Side-chain substitutions in a nanobody against a staphylococcal DUF771 protein

The target was a DUF771 domain-containing protein from Staphylococcus.

Target sequence: MTTETWWDMETLKQETKESRPWIMANMIKNEKVWKEIEPFSHKPKHNNDEYRFVGPHMQQYLIDNFKFLKEG

Starting nanobody, numbered sequentially along the chain: QVQLVESGGGLVQPGGRLRLSCAASGFTIESADMQWYRQSPGTERELVAAIYEGDGDTDYGDSVKGRFTISRDNAKTTVYLEMNSLKPEDTATYYCSADIGFDKYWGRGTQVTVSS

A model of the two together, with the target as the first chain:
Amino acid sequence: MTTETWWDMETLKQETKESRPWIMANMIKNEKVWKEIEPFSHKPKHNNDEYRFVGPHMQQYLIDNFKFLKEG
Amino acid sequence: QVQLVESGGGLVQPGGRLRLSCAASGFTIESADMQWYRQSPGTERELVAAIYEGDGDTDYGDSVKGRFTISRDNAKTTVYLEMNSLKPEDTATYYCSADIGFDKYWGRGTQVTVSS
């Protein structure tokens, strides 16, 4: 059993234990954070598209930045 | 120039319904996170509903889930809040907001009063 290569928004919610409003405010719409995760992220372009993240890279980012993200 | 103009507020009896509109100009609403917030005197603004850029997914505050619906009409550049089963605790000034890139914008608000 391996870590999923592609995460969606539901996976990111589970891994951070935060809501989508929190993720939007603190990760997607936070310029400093977005610049760091953008290389392994996909923003949806229309209703049939979804957020996607490269799982191993996002997991490492969360590990390395836990204190900053949770404490603000 | 970004503008958000709310309308549709008013006085309504408990159990009633209202539809709020937020007319947006100066940006593409499907490329922004759009929200409704509300505030009663002496309290902080609280998130009521959000509709997200791109995918159009939605979220709601716990106290309104199942009663309120956020939607958008991209052709009319308008965001709506349909409010059903209104309660006195829903009385507040309702604000439309937009997150465009990394900037946040607010409308002036529209008053909703739920009273018998």

All structures and binding outcomes described here were computational predictions, and none was measured.

1. The first mutant, F102->D in CDR3, scored far below the starting design, which remained the incumbent, or best design so far. The binder's F102 had rested against target K29, N30, E31 and W34, and with aspartate no reliable complex was predicted. The substitution probably failed by removing a broad nonpolar surface and bringing a negative charge near target E31.

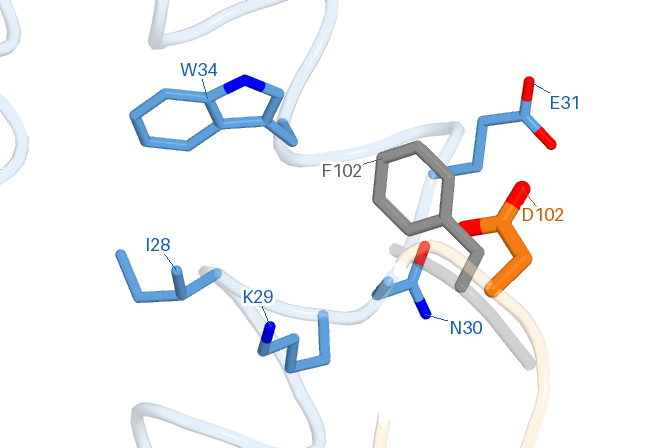
F102->D laid onto the earlier design's pose near target K29, N30, E31 and W34, with the old side chain gray, the new one orange and target residues blue. Each close-up shows one of several predicted models, with close polar atoms joined by dashes; the discussion ignores those that don't recur across predictions.

2. Combining D33->Q in CDR1 with D57->G in CDR2 gave a score far below the incumbent's. D33 had lain against target K29, and D57 had formed a salt bridge with target R20. The mutant could not be placed with confidence. Losing the bridge was a plausible cause, although the two substitutions were not separated.

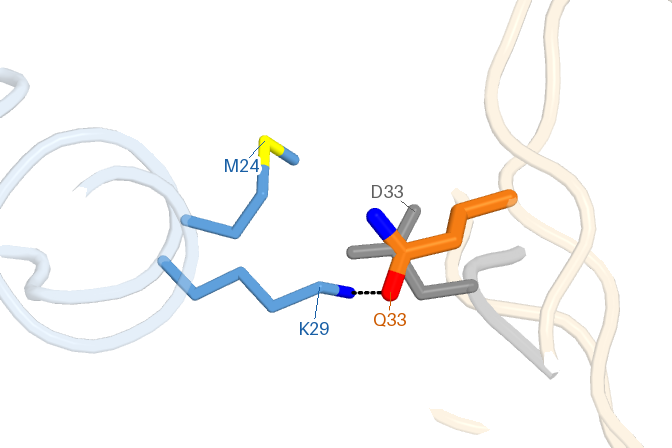
D33->Q with target M24 and K29.

3. With D33->Q and G54->F, the mutant scored far above the incumbent and replaced it, carrying both substitutions forward. Q33 leaned on target M24 instead of K29. In CDR2, G54 had made a backbone hydrogen bond with target N47, whereas F54 lay along the target loop at P44, K45 and H46. The binder's E53 also settled against target Y51. An aromatic ring covering loop surface that glycine could not reach may have explained the gain, but neither substitution was tested alone.

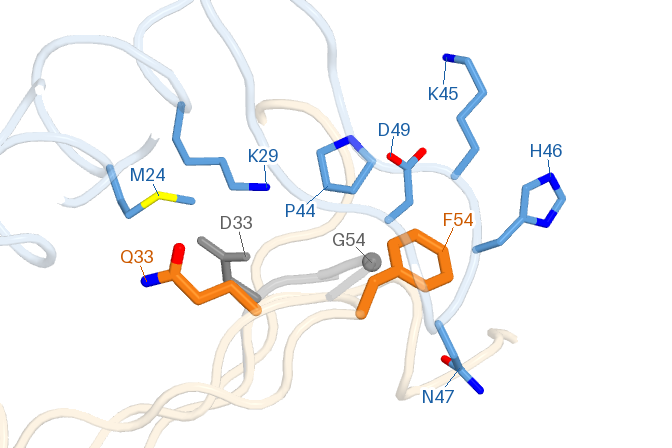
G54->F and D33->Q with target M24, K29, P44, K45, H46, N47 and D49.

4. The pair D55->N in CDR2 and G101->Y in CDR3 scored below the incumbent. N55 gave up the salt bridge with target R20 for hydrogen bonds to target E50 and the backbone of D49, while Y101, like the glycine, only grazed target K29. Elsewhere, the binder's Q33 met K29 and its T58 backbone hydrogen-bonded to R20, but E53 no longer nestled against Y51, and D57 lay near the similarly charged E50. The new contacts apparently did not repay the lost bridge and this repulsion.

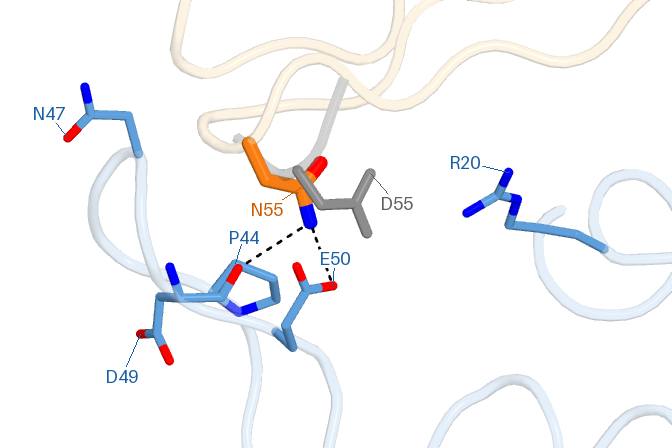
D55->N with target R20, P44, N47, D49 and E50.

5. A mutant carrying E53->D and D59->V, both in CDR2, fell far below the incumbent. E53 had formed a salt bridge with target K29 and had both touched and hydrogen-bonded to target Y51, while D59 had rested on target P21. No dependable binding mode emerged. Aspartate kept the charge but may have been too short to reach these partners, though the valine could also have contributed.

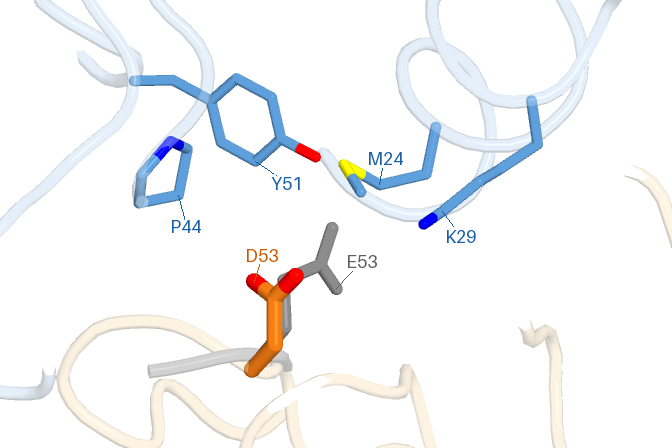
E53->D laid onto the earlier design's pose, with target M24, K29, P44 and Y51.

6. On its own, F102->L scored far below the incumbent. Leucine still met target K29 and E31 but lost the contacts that phenylalanine had made with N30 and W34. Hydrophobicity alone therefore seemed insufficient here, and the patch appeared to need the reach and flat face of an aromatic ring.

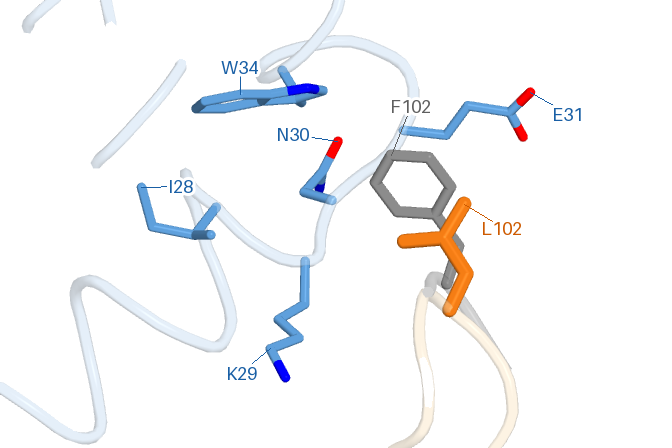
F102->L with target I28, K29, N30, E31 and W34.

7. The single substitution D59->R also left the score far below the incumbent's. Aspartate had sat against target P21, and with arginine the prediction gave no trustworthy arrangement of the chains. A long, positive side chain was probably ill suited to a site next to target R20.

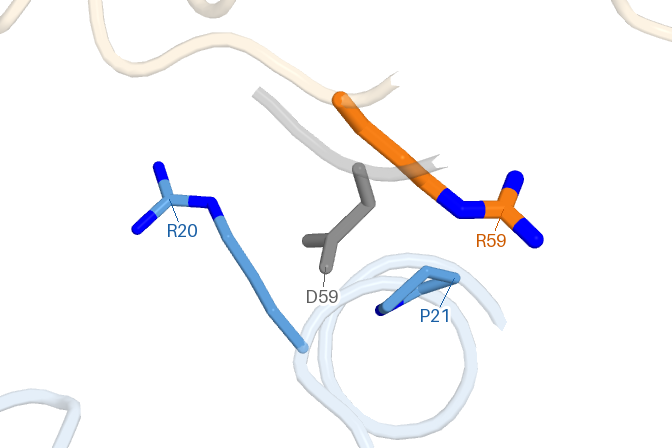
D59->R with target R20 and P21.

8. E53->F produced a mutant that scored far below the incumbent. Phenylalanine could reproduce neither the salt bridge with target K29 nor the hydrogen bond to target Y51, and the complex was no longer confidently modelled. Although a ring had been accepted at neighbouring position 54, this position seemed to require polar pairing.

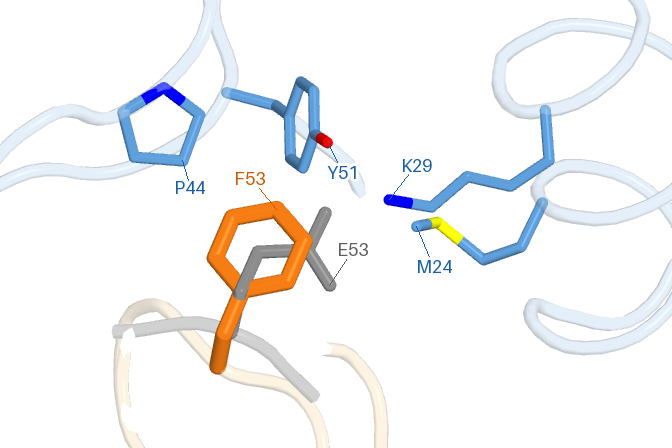
E53->F laid onto the earlier design's pose, with target M24, K29, P44 and Y51.

9. When Y52->E in CDR2 accompanied F102->N, the score dropped far below that of the incumbent. Y52 had lain across the helical target residues R20 and M24, and F102 had covered the patch around target W34. No credible complex remained. Both rings had given way to smaller polar groups, and either loss might have sufficed.

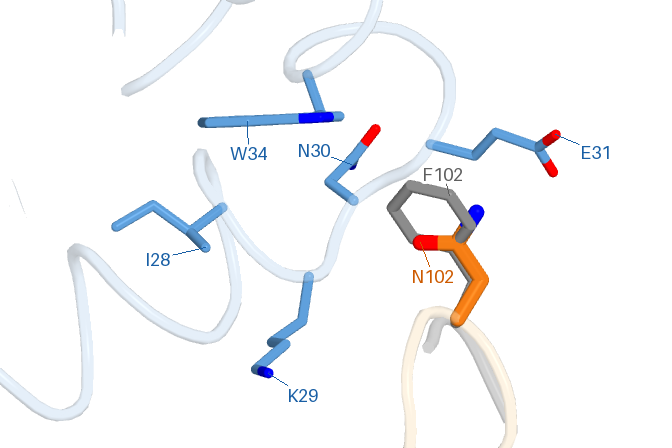
F102->N laid onto the earlier design's pose, with target I28, K29, N30, E31 and W34.

10. Y52->F together with D55->G scored far below the incumbent. Position 52, which had contacted target R20 and M24, lost only a hydroxyl, whereas position 55 lost the carboxylate that had paired with R20. The mutant's placement was uncertain. The missing charge fitted the pattern of mutant 4, but a role for the hydroxyl could not be excluded.

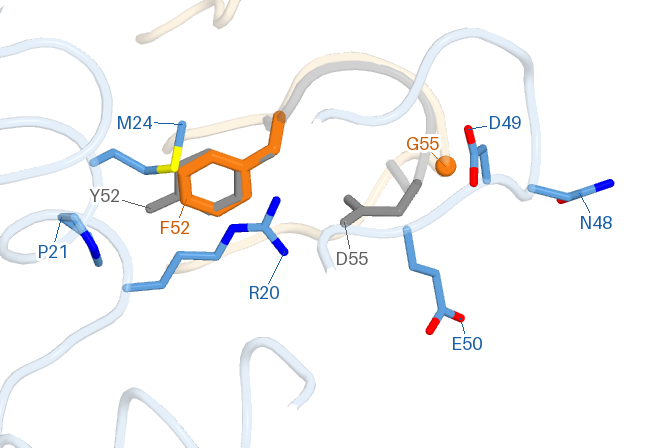
Y52->F and D55->G with target R20, P21, M24, N48, D49 and E50.

11. The next mutant combined T28->S in CDR1 with the reversion F54->G and came out far below the incumbent. Neither side chain at position 28 touched the target consistently. G54 lost the ring's contacts with target P44, K45 and H46 and made a backbone hydrogen bond with N48. The binder's D55 gained a similar bond with target D49, while its framework residue L47 left target P21. Since Q33 was still present, the result pointed to F54 as the likelier source of the gain in mutant 3.

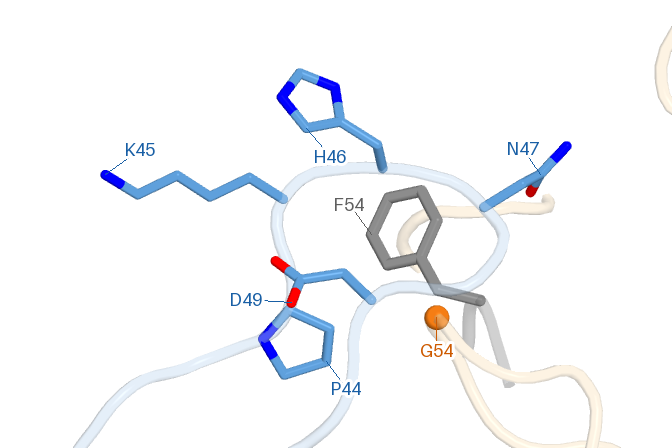
F54->G with target P44, K45, H46, N47 and D49.

12. D99->E in CDR3 scored about level with the incumbent and was not retained. Both acids made only marginal contact with target K29. The longer side chain gained no salt bridge, consistent with a peripheral position where this small change mattered little.

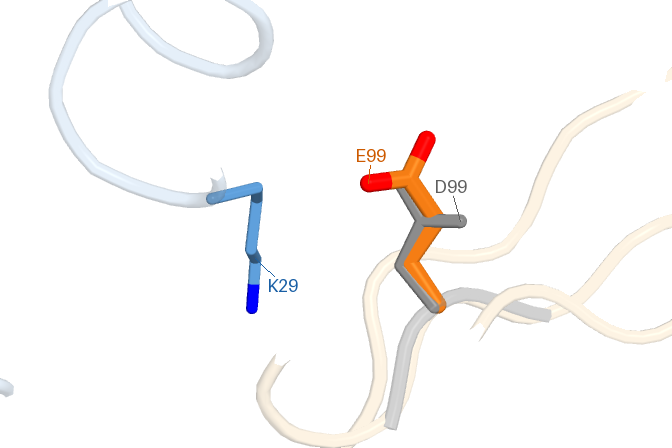
D99->E with target K29.

13. With D59->Y alone, the mutant scored above the incumbent and took its place. Tyrosine rested against target P21, as aspartate had, so no new partner explained the improvement. Aromatic rings often stack well on proline, however, and tyrosine may have made better use of that nonpolar surface than either aspartate or arginine.

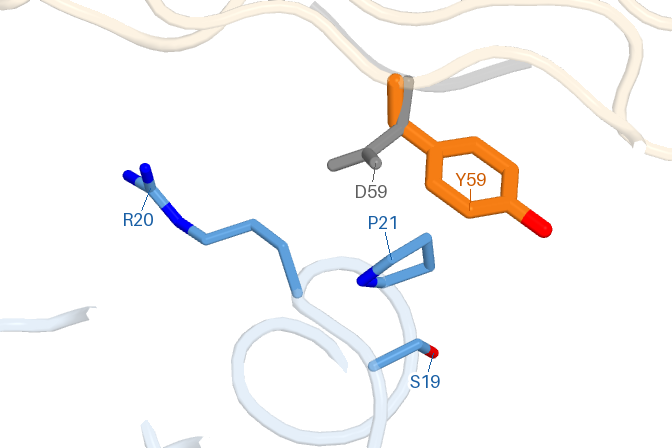
D59->Y with target S19, R20 and P21.

14. Introducing Y59->L and F102->H put the score far below the new incumbent's. Y59 had covered target P21, and F102 the patch from K29 to W34, but the mutant had no well-defined position on the target. Leucine lacked a ring, and histidine offered a smaller, more polar one. Their separate effects were unknown.

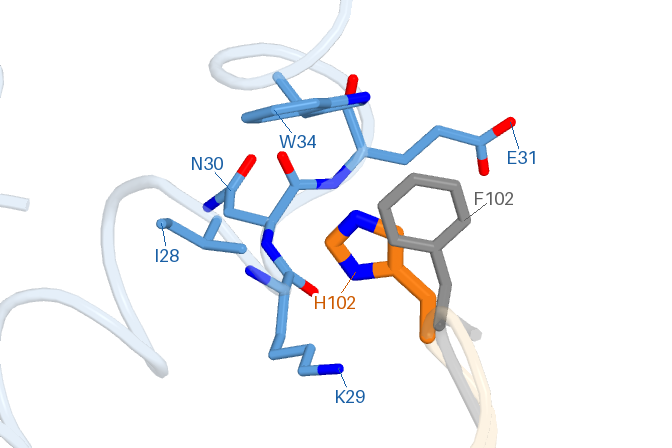
F102->H laid onto the earlier design's pose, with target I28, K29, N30, E31 and W34.

15. The combination of Y52->F and F102->A scored far below the incumbent. Y52 had contacted target R20 and M24, and F102 had reached target W34, well beyond the likely span of alanine. No convincing complex was obtained. Given the earlier single substitutions at position 102, alanine could have accounted for the loss, leaving the effect of Y52->F unresolved.

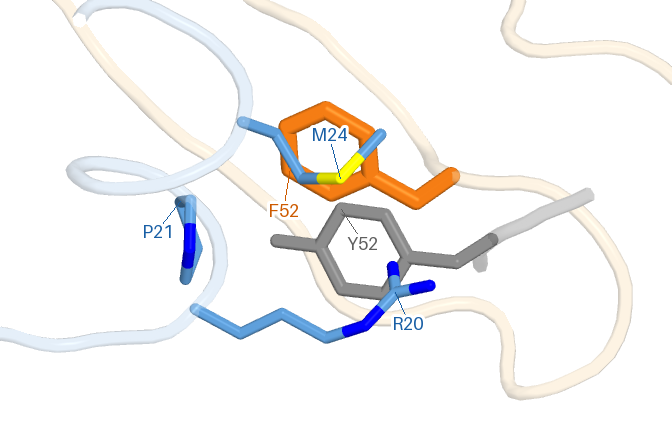
Y52->F with target R20, P21 and M24.

16. For F54->G with F102->H, the score lay far below the incumbent's. F54 had stretched along the target loop from P44 to N47, while F102 had occupied the separate patch around target W34. The prediction settled on no reliable complex, plausibly because both aromatic anchors had been disturbed at once.

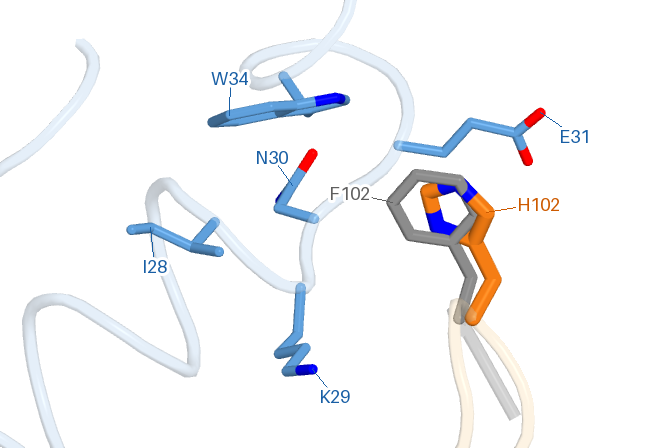
F102->H laid onto the earlier design's pose, with target I28, K29, N30, E31 and W34.

The best design overall was mutant 13, which carried D33->Q, G54->F and D59->Y. It scored far above the starting nanobody, and its interface was predicted with confidence.

Final sequence: QVQLVESGGGLVQPGGRLRLSCAASGFTIESAQMQWYRQSPGTERELVAAIYEFDGDTYYGDSVKGRFTISRDNAKTTVYLEMNSLKPEDTATYYCSADIGFDKYWGRGTQVTVSS

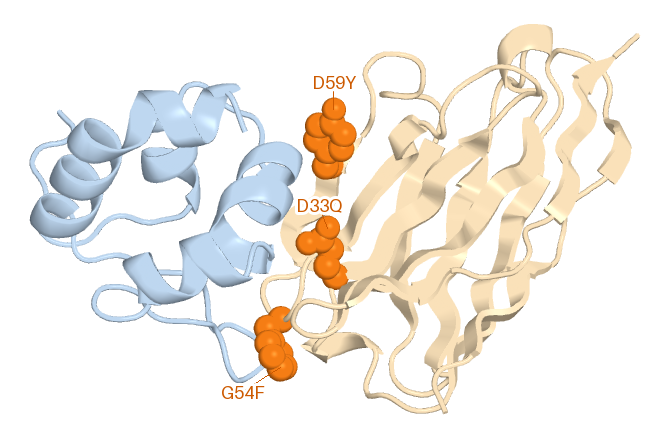
The whole final complex, with the target pale blue, the binder pale orange and the side chains that differ from the start as orange spheres.

Taken together, the predictions favored a binder that combined aromatic contacts with acidic partners for the target's basic residues, mostly through CDR2. The preferred rings were F54 along the target loop from P44 to N47, Y59 against target P21, and F102 across target K29, N30, E31 and W34. The binder's L47 also met P21, and its Y52 covered target R20 and M24, although Y52 was never changed alone. Q33 was retained without a demonstrated contribution of its own.

Among the charged positions, the predictions favored glutamate at 53, reaching target K29 and Y51, and aspartates at 55 and 57, both paired with target R20. Support for the two aspartates came only from double mutants. The clearest choices to avoid were aspartate or leucine at 102, phenylalanine at 53 and arginine at 59, with glycine at 54 probably unfavorable as well. Added hydrogen bonds did not appear to preserve predicted binding when they came at the expense of an aromatic contact or a salt bridge.